User: The target is quinol monooxygenase YgiN from Actinomycetes: MHVMFRCKIKPTEVERNLALLRELYAQLGEARPQGLRYATFQLEDGVTFVAFAELAEGTAVLGQLEAFQRYRSTLEERCEEPPVMTTLSEVGSYGFR

The starting minibinder has 63 residues: DNLTASPESILARIRQNYYALSGREISEADAQDILRKAKGNAGDDLATTRFWIELLVAALVAQ

Predicted starting complex, target first:
């Protein structure tokens, strides 16, 4: 399954959001969980974040990442508006680091 | 948004989201399974519960 996450962070919370994301990607780089591809991008406005995830082995892998739980459990409080999740169909992909 | 932590409120949201996404009625067994998984991941945090319901319903529909 492929999903997109999108959120708009309160300007005063952007550094906190980045710190939580750095913790998430540190855990991902160490654990290297199977069945998960994940990328997060900050838009040029500095407050909008877009992420793409492939969950090839189901959703349990996200629940097992404590850094993901910390990121998600406080996300709505950091946002200007409710975060959005949308399911995707992969049309193609090429070269992500 | 009128979601509460009660099992009845969570099940109603699960049924709504599944029907909206699939056009089908979710089975009672699948609805109860999503309730358990959402509570297991989110505890009593409603914002996290909303996220897990959305993700788990989408995953079930994609099967």
């Amino acid at each position: 399954m492929h999903v997109m996450f999108r959120c708009k962070i309160k300007p005063t919370e952007v550094e906190r959001n980045l710190a939580l994301l750095r913790e998430l990607y540190a855990q991902l780089g160490e654990a290297r969980p199977q069945g998960l591809r994940y990328a997060t991008f900050q838009l040029e406005d500095g407050v909008t974040f877009v992420a793409f995830a492939e969950l090839a082995e189901g959703t349990a892998v996200l629940g097992q990442l404590e850094a993901f739980q910390r990121y998600r459990s406080t996300l709505e409080e950091r946002c200007e508006e409710p975060p959005v999740m949308t399911t995707l169909s992969e049309v193609g992909s090429y070269g992500f680091r | 948004d009128n979601l509460t932590a009660s099992p009845e409120s969570i099940l109603a949201r699960i049924r709504q989201n599944y029907y909206a996404l699939s056009g089908r009625e979710i089975s009672e067994a699948d609805a109860q399974d999503i309730l358990r998984k959402a509570k297991g991941n989110a505890g009593d945090d409603l914002a996290t519960t909303r996220f897990w319901i959305e993700l788990l319903v989408a995953a079930l529909v994609a099967q």

Where do they meet?

Model: The site spans target strands, including Met1, Phe5 and Met85, and helical residues from Thr59 to Glu76. The binder's third helix lies against it. All structures here are model-generated, and the effects on binding are computed from them rather than measured. Each step is compared with the parent, the best design so far.

User: What does Asp45→Asn do in the binder's loop?

Model: Asp45 only grazes target Ser73. Predicted affinity increases greatly, and this becomes the parent. Asn45 hydrogen-bonds to the Ser73 backbone, and binder Asn41 gains a hydrogen bond to target Gln69. A neutral amide may suit this spot better than a negative charge.

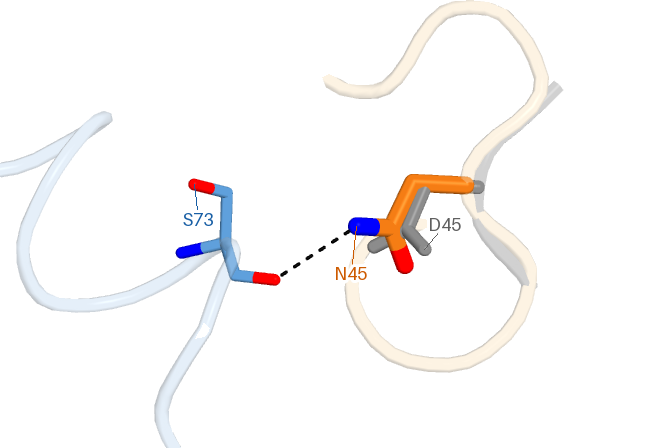
Asp45→Asn beside target Ser73, with the old side chain gray, the new one orange and target residues blue. Here and below, any dashes link polar atoms that lie close in one sampled model; the text follows the consensus of the predictions, so the two can differ.

User: What about Leu55→Phe with Ala58→Thr, both in helix 3?

Model: Binder Leu55 rests against target Thr59 and Met85, while Ala58 skims Met1, Met85 and Thr87. The pair gives a much poorer predicted binder. Phe55 additionally reaches the target's Met1, Val3, Phe5, Leu55 and Leu62, and Thr58 meets Met85. Binder Trp52 shifts from target Leu62 to Phe68, which suggests crowding, though neither change is isolated.

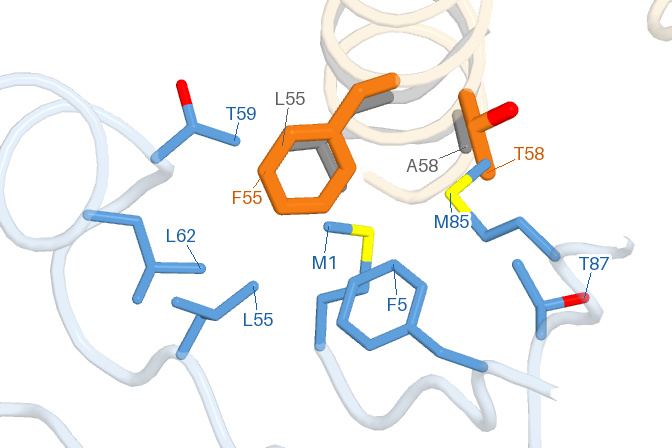
Leu55→Phe and Ala58→Thr among target Met1, Phe5, Thr59, Leu62 and Met85.

User: And Phe51→Trp, on the same helix?

Model: Phe51 nestles among target Phe5, Phe68 and Arg72. The change is expected to reduce affinity. Trp51 keeps those partners and adds Met85, with other contacts forming nearby, but binder Asn41 loses its hydrogen bonding to target Gln69. The larger ring may nudge the binder out of place.

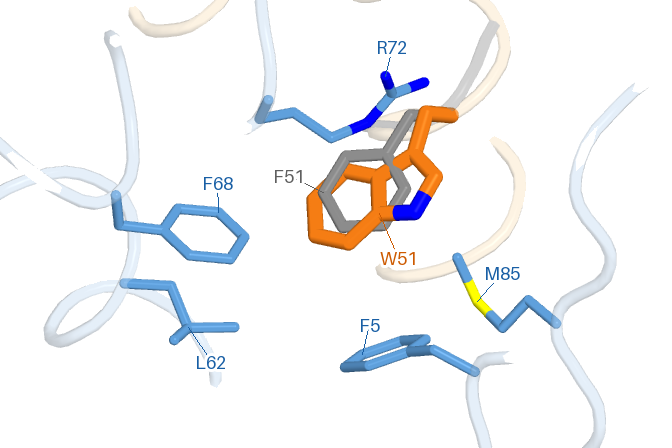
Phe51→Trp with target Phe5, Leu62, Phe68, Arg72 and Met85.

User: How does Ala59→Glu fare?

Model: Ala59, near the end of helix 3, touches target Met1. This change is predicted to stabilize the complex and is carried forward. Glu59 keeps Met1, reaches target Gly58 and Thr59, and hydrogen-bonds to Thr59's side chain and backbone. Its length probably brings these polar partners within range.

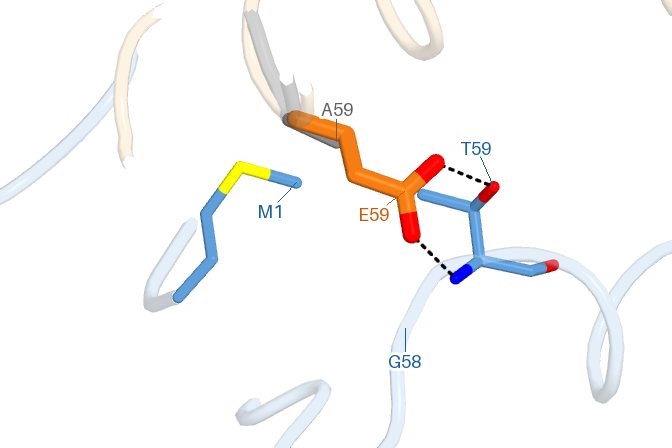
Ala59→Glu with target Met1, Gly58 and Thr59.

User: What happens with Phe51→Asp?

Model: The parent's ring contacts target Phe5, Phe68 and Arg72. Predicted affinity decreases sharply. Asp51 forms a salt bridge with Arg72 and touches target Met85, but leaves both phenylalanines, and binder Asn41 loses its backbone hydrogen bond to target Gln69. An ion pair apparently cannot replace the aromatic packing.

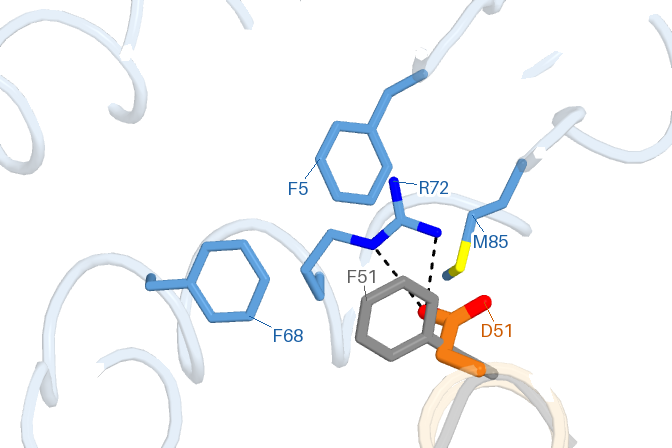
Phe51→Asp with target Phe5, Phe68, Arg72 and Met85.

User: And Glu59→Gln?

Model: Glu59 touches target Met1 and Gly58 and hydrogen-bonds to Thr59. By the model, the variant is less likely to bind. Gln59 retains the hydrogen bonds but loses Gly58. The negative charge may matter, perhaps by attracting the target's amino terminus.

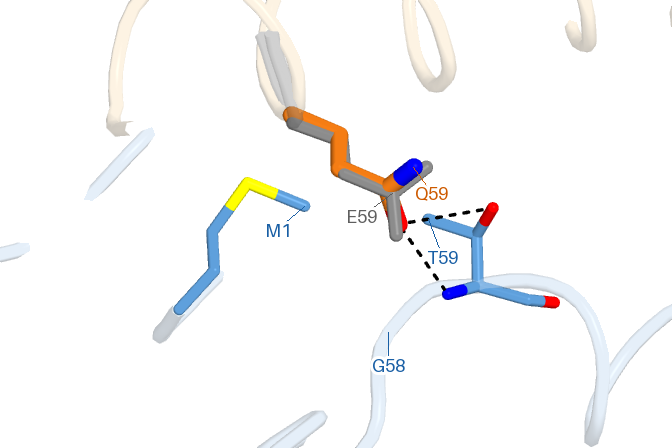
Glu59→Gln beside target Met1, Gly58 and Thr59.

User: What does Leu55→Pro do to the binder?

Model: The leucine sits on target Thr59 and Met85. Replacing it is predicted to destabilize the complex severely, and no reliable bound arrangement emerges. Proline lacks a backbone amide hydrogen, so it probably disrupts helix 3.

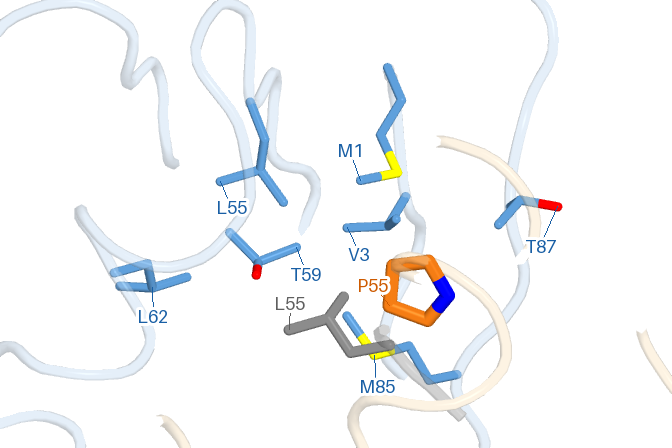
Leu55→Pro with target residues including Thr59, Leu62 and Met85.

User: Suppose Phe51→Asp comes with Trp52→Phe?

Model: Phe51 engages target Phe5, Phe68 and Arg72, and its neighbor Trp52 covers target Leu62 and Gly63. This is a far poorer predicted binder. It docks differently, with neither new residue holding a consistent contact. Asp51 was already very costly alone, so Phe52's share is unclear.

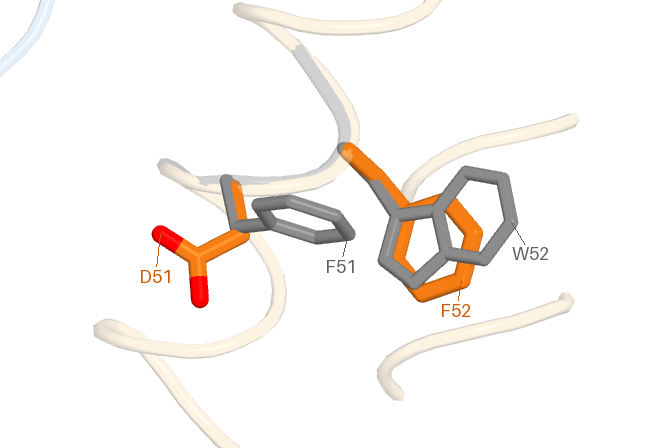
Phe51→Asp and Trp52→Phe, with the old binder laid onto the new pose.

User: What about Asn41→Ser in helix 2?

Model: Asn41's backbone hydrogen-bonds to target Gln69. Predicted affinity decreases. Ser41 makes the same bond, so the contacts do not explain the loss.

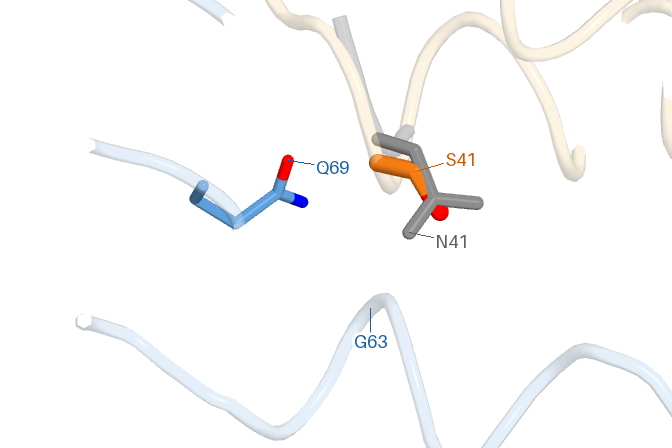
Asn41→Ser near target Gly63 and Gln69.

User: And Leu55→Met together with Glu59→Asp?

Model: Binder Leu55 contacts target Thr59 and Met85, while Glu59 meets Met1 and Gly58 and hydrogen-bonds to Thr59. The combination is expected to reduce affinity. Met55 adds target Phe5 and binder Trp52 adds target Phe68, but Asp59 loses Gly58 and the hydrogen bonds. Aspartate may be too short, although methionine could also contribute.

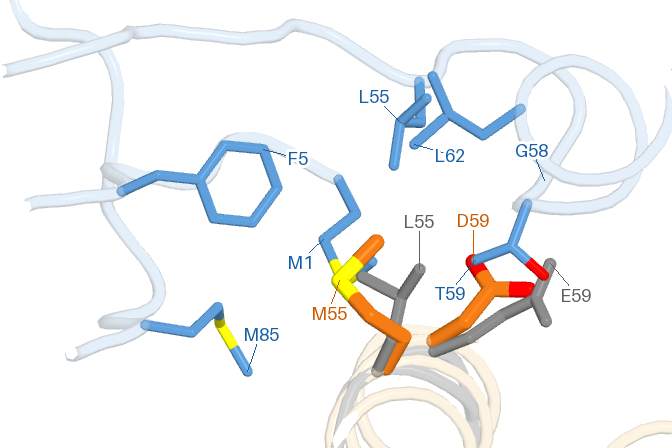
Leu55→Met and Glu59→Asp with target Met1, Phe5, Gly58, Thr59 and Met85.

User: How do Ala38→Val and Asn41→Asp fare together?

Model: Ala38, also in helix 2, has no persistent target contact, and Asn41 bonds through its backbone to target Gln69. The model makes this variant less likely to bind. Val38 finds no steady partner, and Asp41 keeps the bond. Binder Trp52 gains a hydrogen bond to Gln69, while Glu59 loses target Gly58. The added charge might be unfavorable, but these contacts do not settle it.

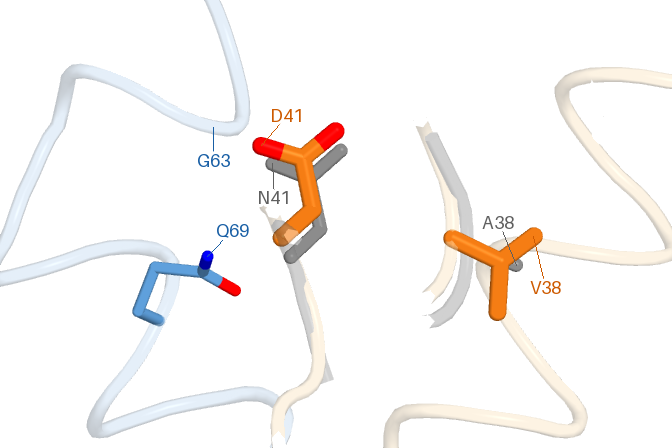
Ala38→Val and Asn41→Asp with target Gly63 and Gln69.

User: What about Glu54→Ile in helix 3?

Model: Glu54 leans on target Met85. Predicted affinity decreases steeply. Ile54 touches Met85 too, leaving no explanation in the contacts. The position may need a polar or charged side chain.

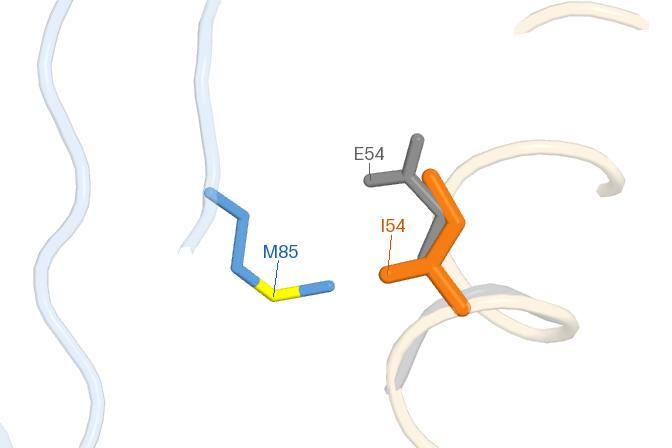
Glu54→Ile beside target Met85.

User: And Ala38→Val with Thr48→Ser?

Model: Ala38 has no steady target partner, and Thr48, in helix 3, brushes target Arg72 and Ser73. This step is expected to enhance affinity, and both changes enter the parent. The new residues touch as little as the old ones, but binder Trp52 now presses against target Gln69 and hydrogen-bonds to it. Binder Asn45 trades its hydrogen bond for packing against Ser73, and Glu59 loses target Gly58. The binder may settle slightly differently, though neither change can be credited alone.

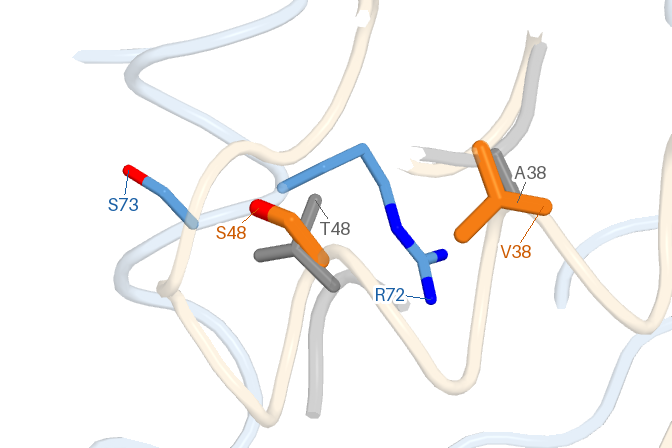
Ala38→Val and Thr48→Ser with target Arg72 and Ser73.

User: What follows from Arg50→Pro with Leu55→Ala?

Model: Arg50 forms a salt bridge with target Glu76, and binder Leu55 lies against target Thr59 and Met85. The pair is predicted to destabilize the complex greatly, and the binder cannot be placed with confidence. A distorted helix 3, a missing salt bridge and reduced packing could all contribute.

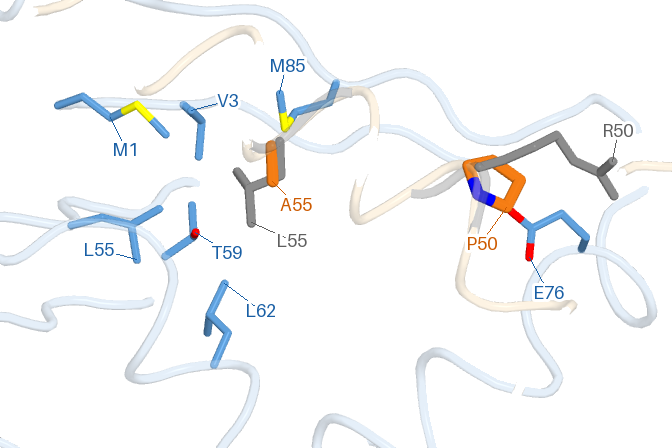
Arg50→Pro and Leu55→Ala with target residues including Thr59, Glu76 and Met85.

User: How about Phe51→Lys?

Model: Phe51 sits amid target Phe5, Phe68 and Arg72. The variant is far less likely to bind, by the model. The binder adopts another position, where Lys51 has no lasting contact. A positive charge probably suits neither the aromatic patch nor the nearby arginine.

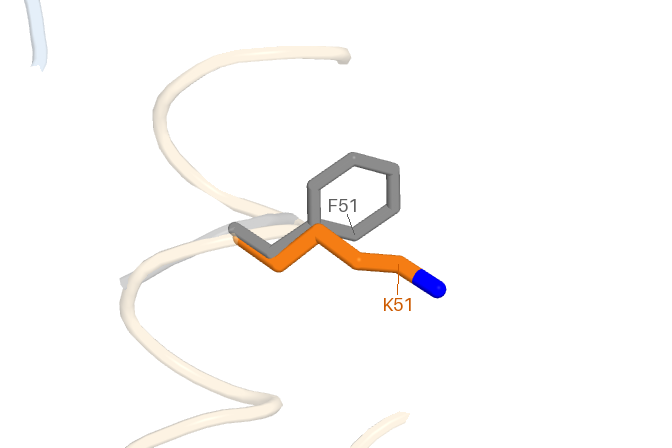
Phe51→Lys, with the old binder superimposed on the new pose.

User: And Glu59→Leu?

Model: Glu59 touches target Met1 and hydrogen-bonds to Thr59. The result is a much poorer predicted binder, whose placement is uncertain. Leucine's side chain offers neither charge nor hydrogen bonding, which plausibly explains the loss.

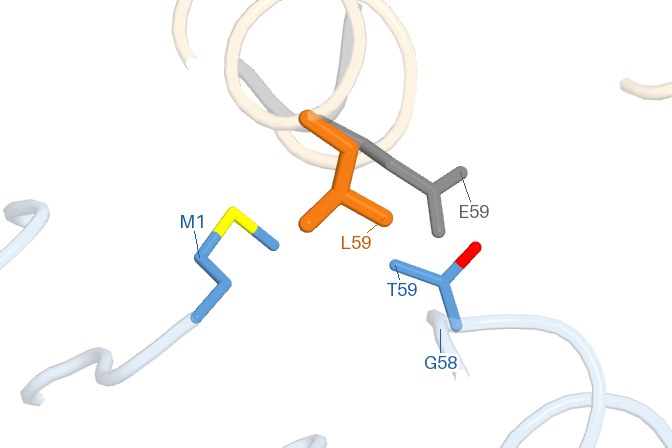
Glu59→Leu with target Met1, Gly58 and Thr59, the variant laid onto the earlier design's pose.

User: Which design ranks highest overall?

Model: The one carrying Ala38→Val, Asp45→Asn, Thr48→Ser and Ala59→Glu. It is a far better predicted binder than the start, with a confidently modelled interface.

Its sequence is: DNLTASPESILARIRQNYYALSGREISEADAQDILRKVKGNAGDNLASTRFWIELLVAELVAQ

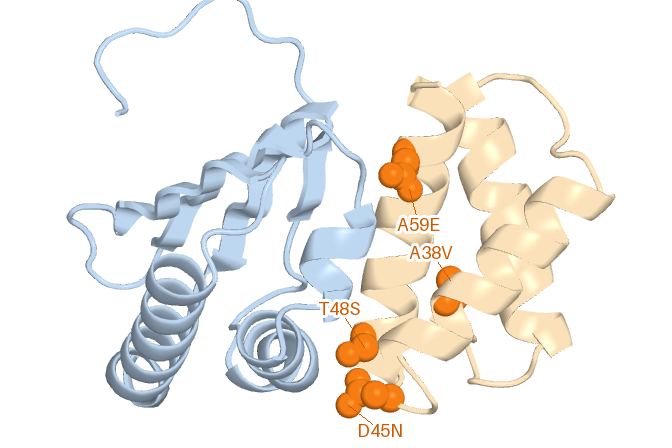
The final complex, with the target pale blue, the binder pale orange and side chains that differ from the start as orange spheres.

User: What does this target want from a binder?

Model: The predictions favor an intact helix with a closely fitted hydrophobic center: binder Phe51 against target Phe5, Phe68 and Arg72, binder Trp52 against Leu62, Gly63 and Gln69, and binder Leu55 against Thr59 and Met85. Around it they favor Arg50 paired with target Glu76, Glu54 beside target Met85, and a long acidic side chain at 59 that hydrogen-bonds to target Thr59. Neutral asparagines suit binder positions 41 and 45, and Val38 and Ser48 are favored as a pair.

They disfavor charge or extra bulk at 51, and isoleucine at 54 or leucine at 59. Every variant that puts proline in helix 3 or replaces binder Leu55 also ranks lower, even where the replacement touches more of the target.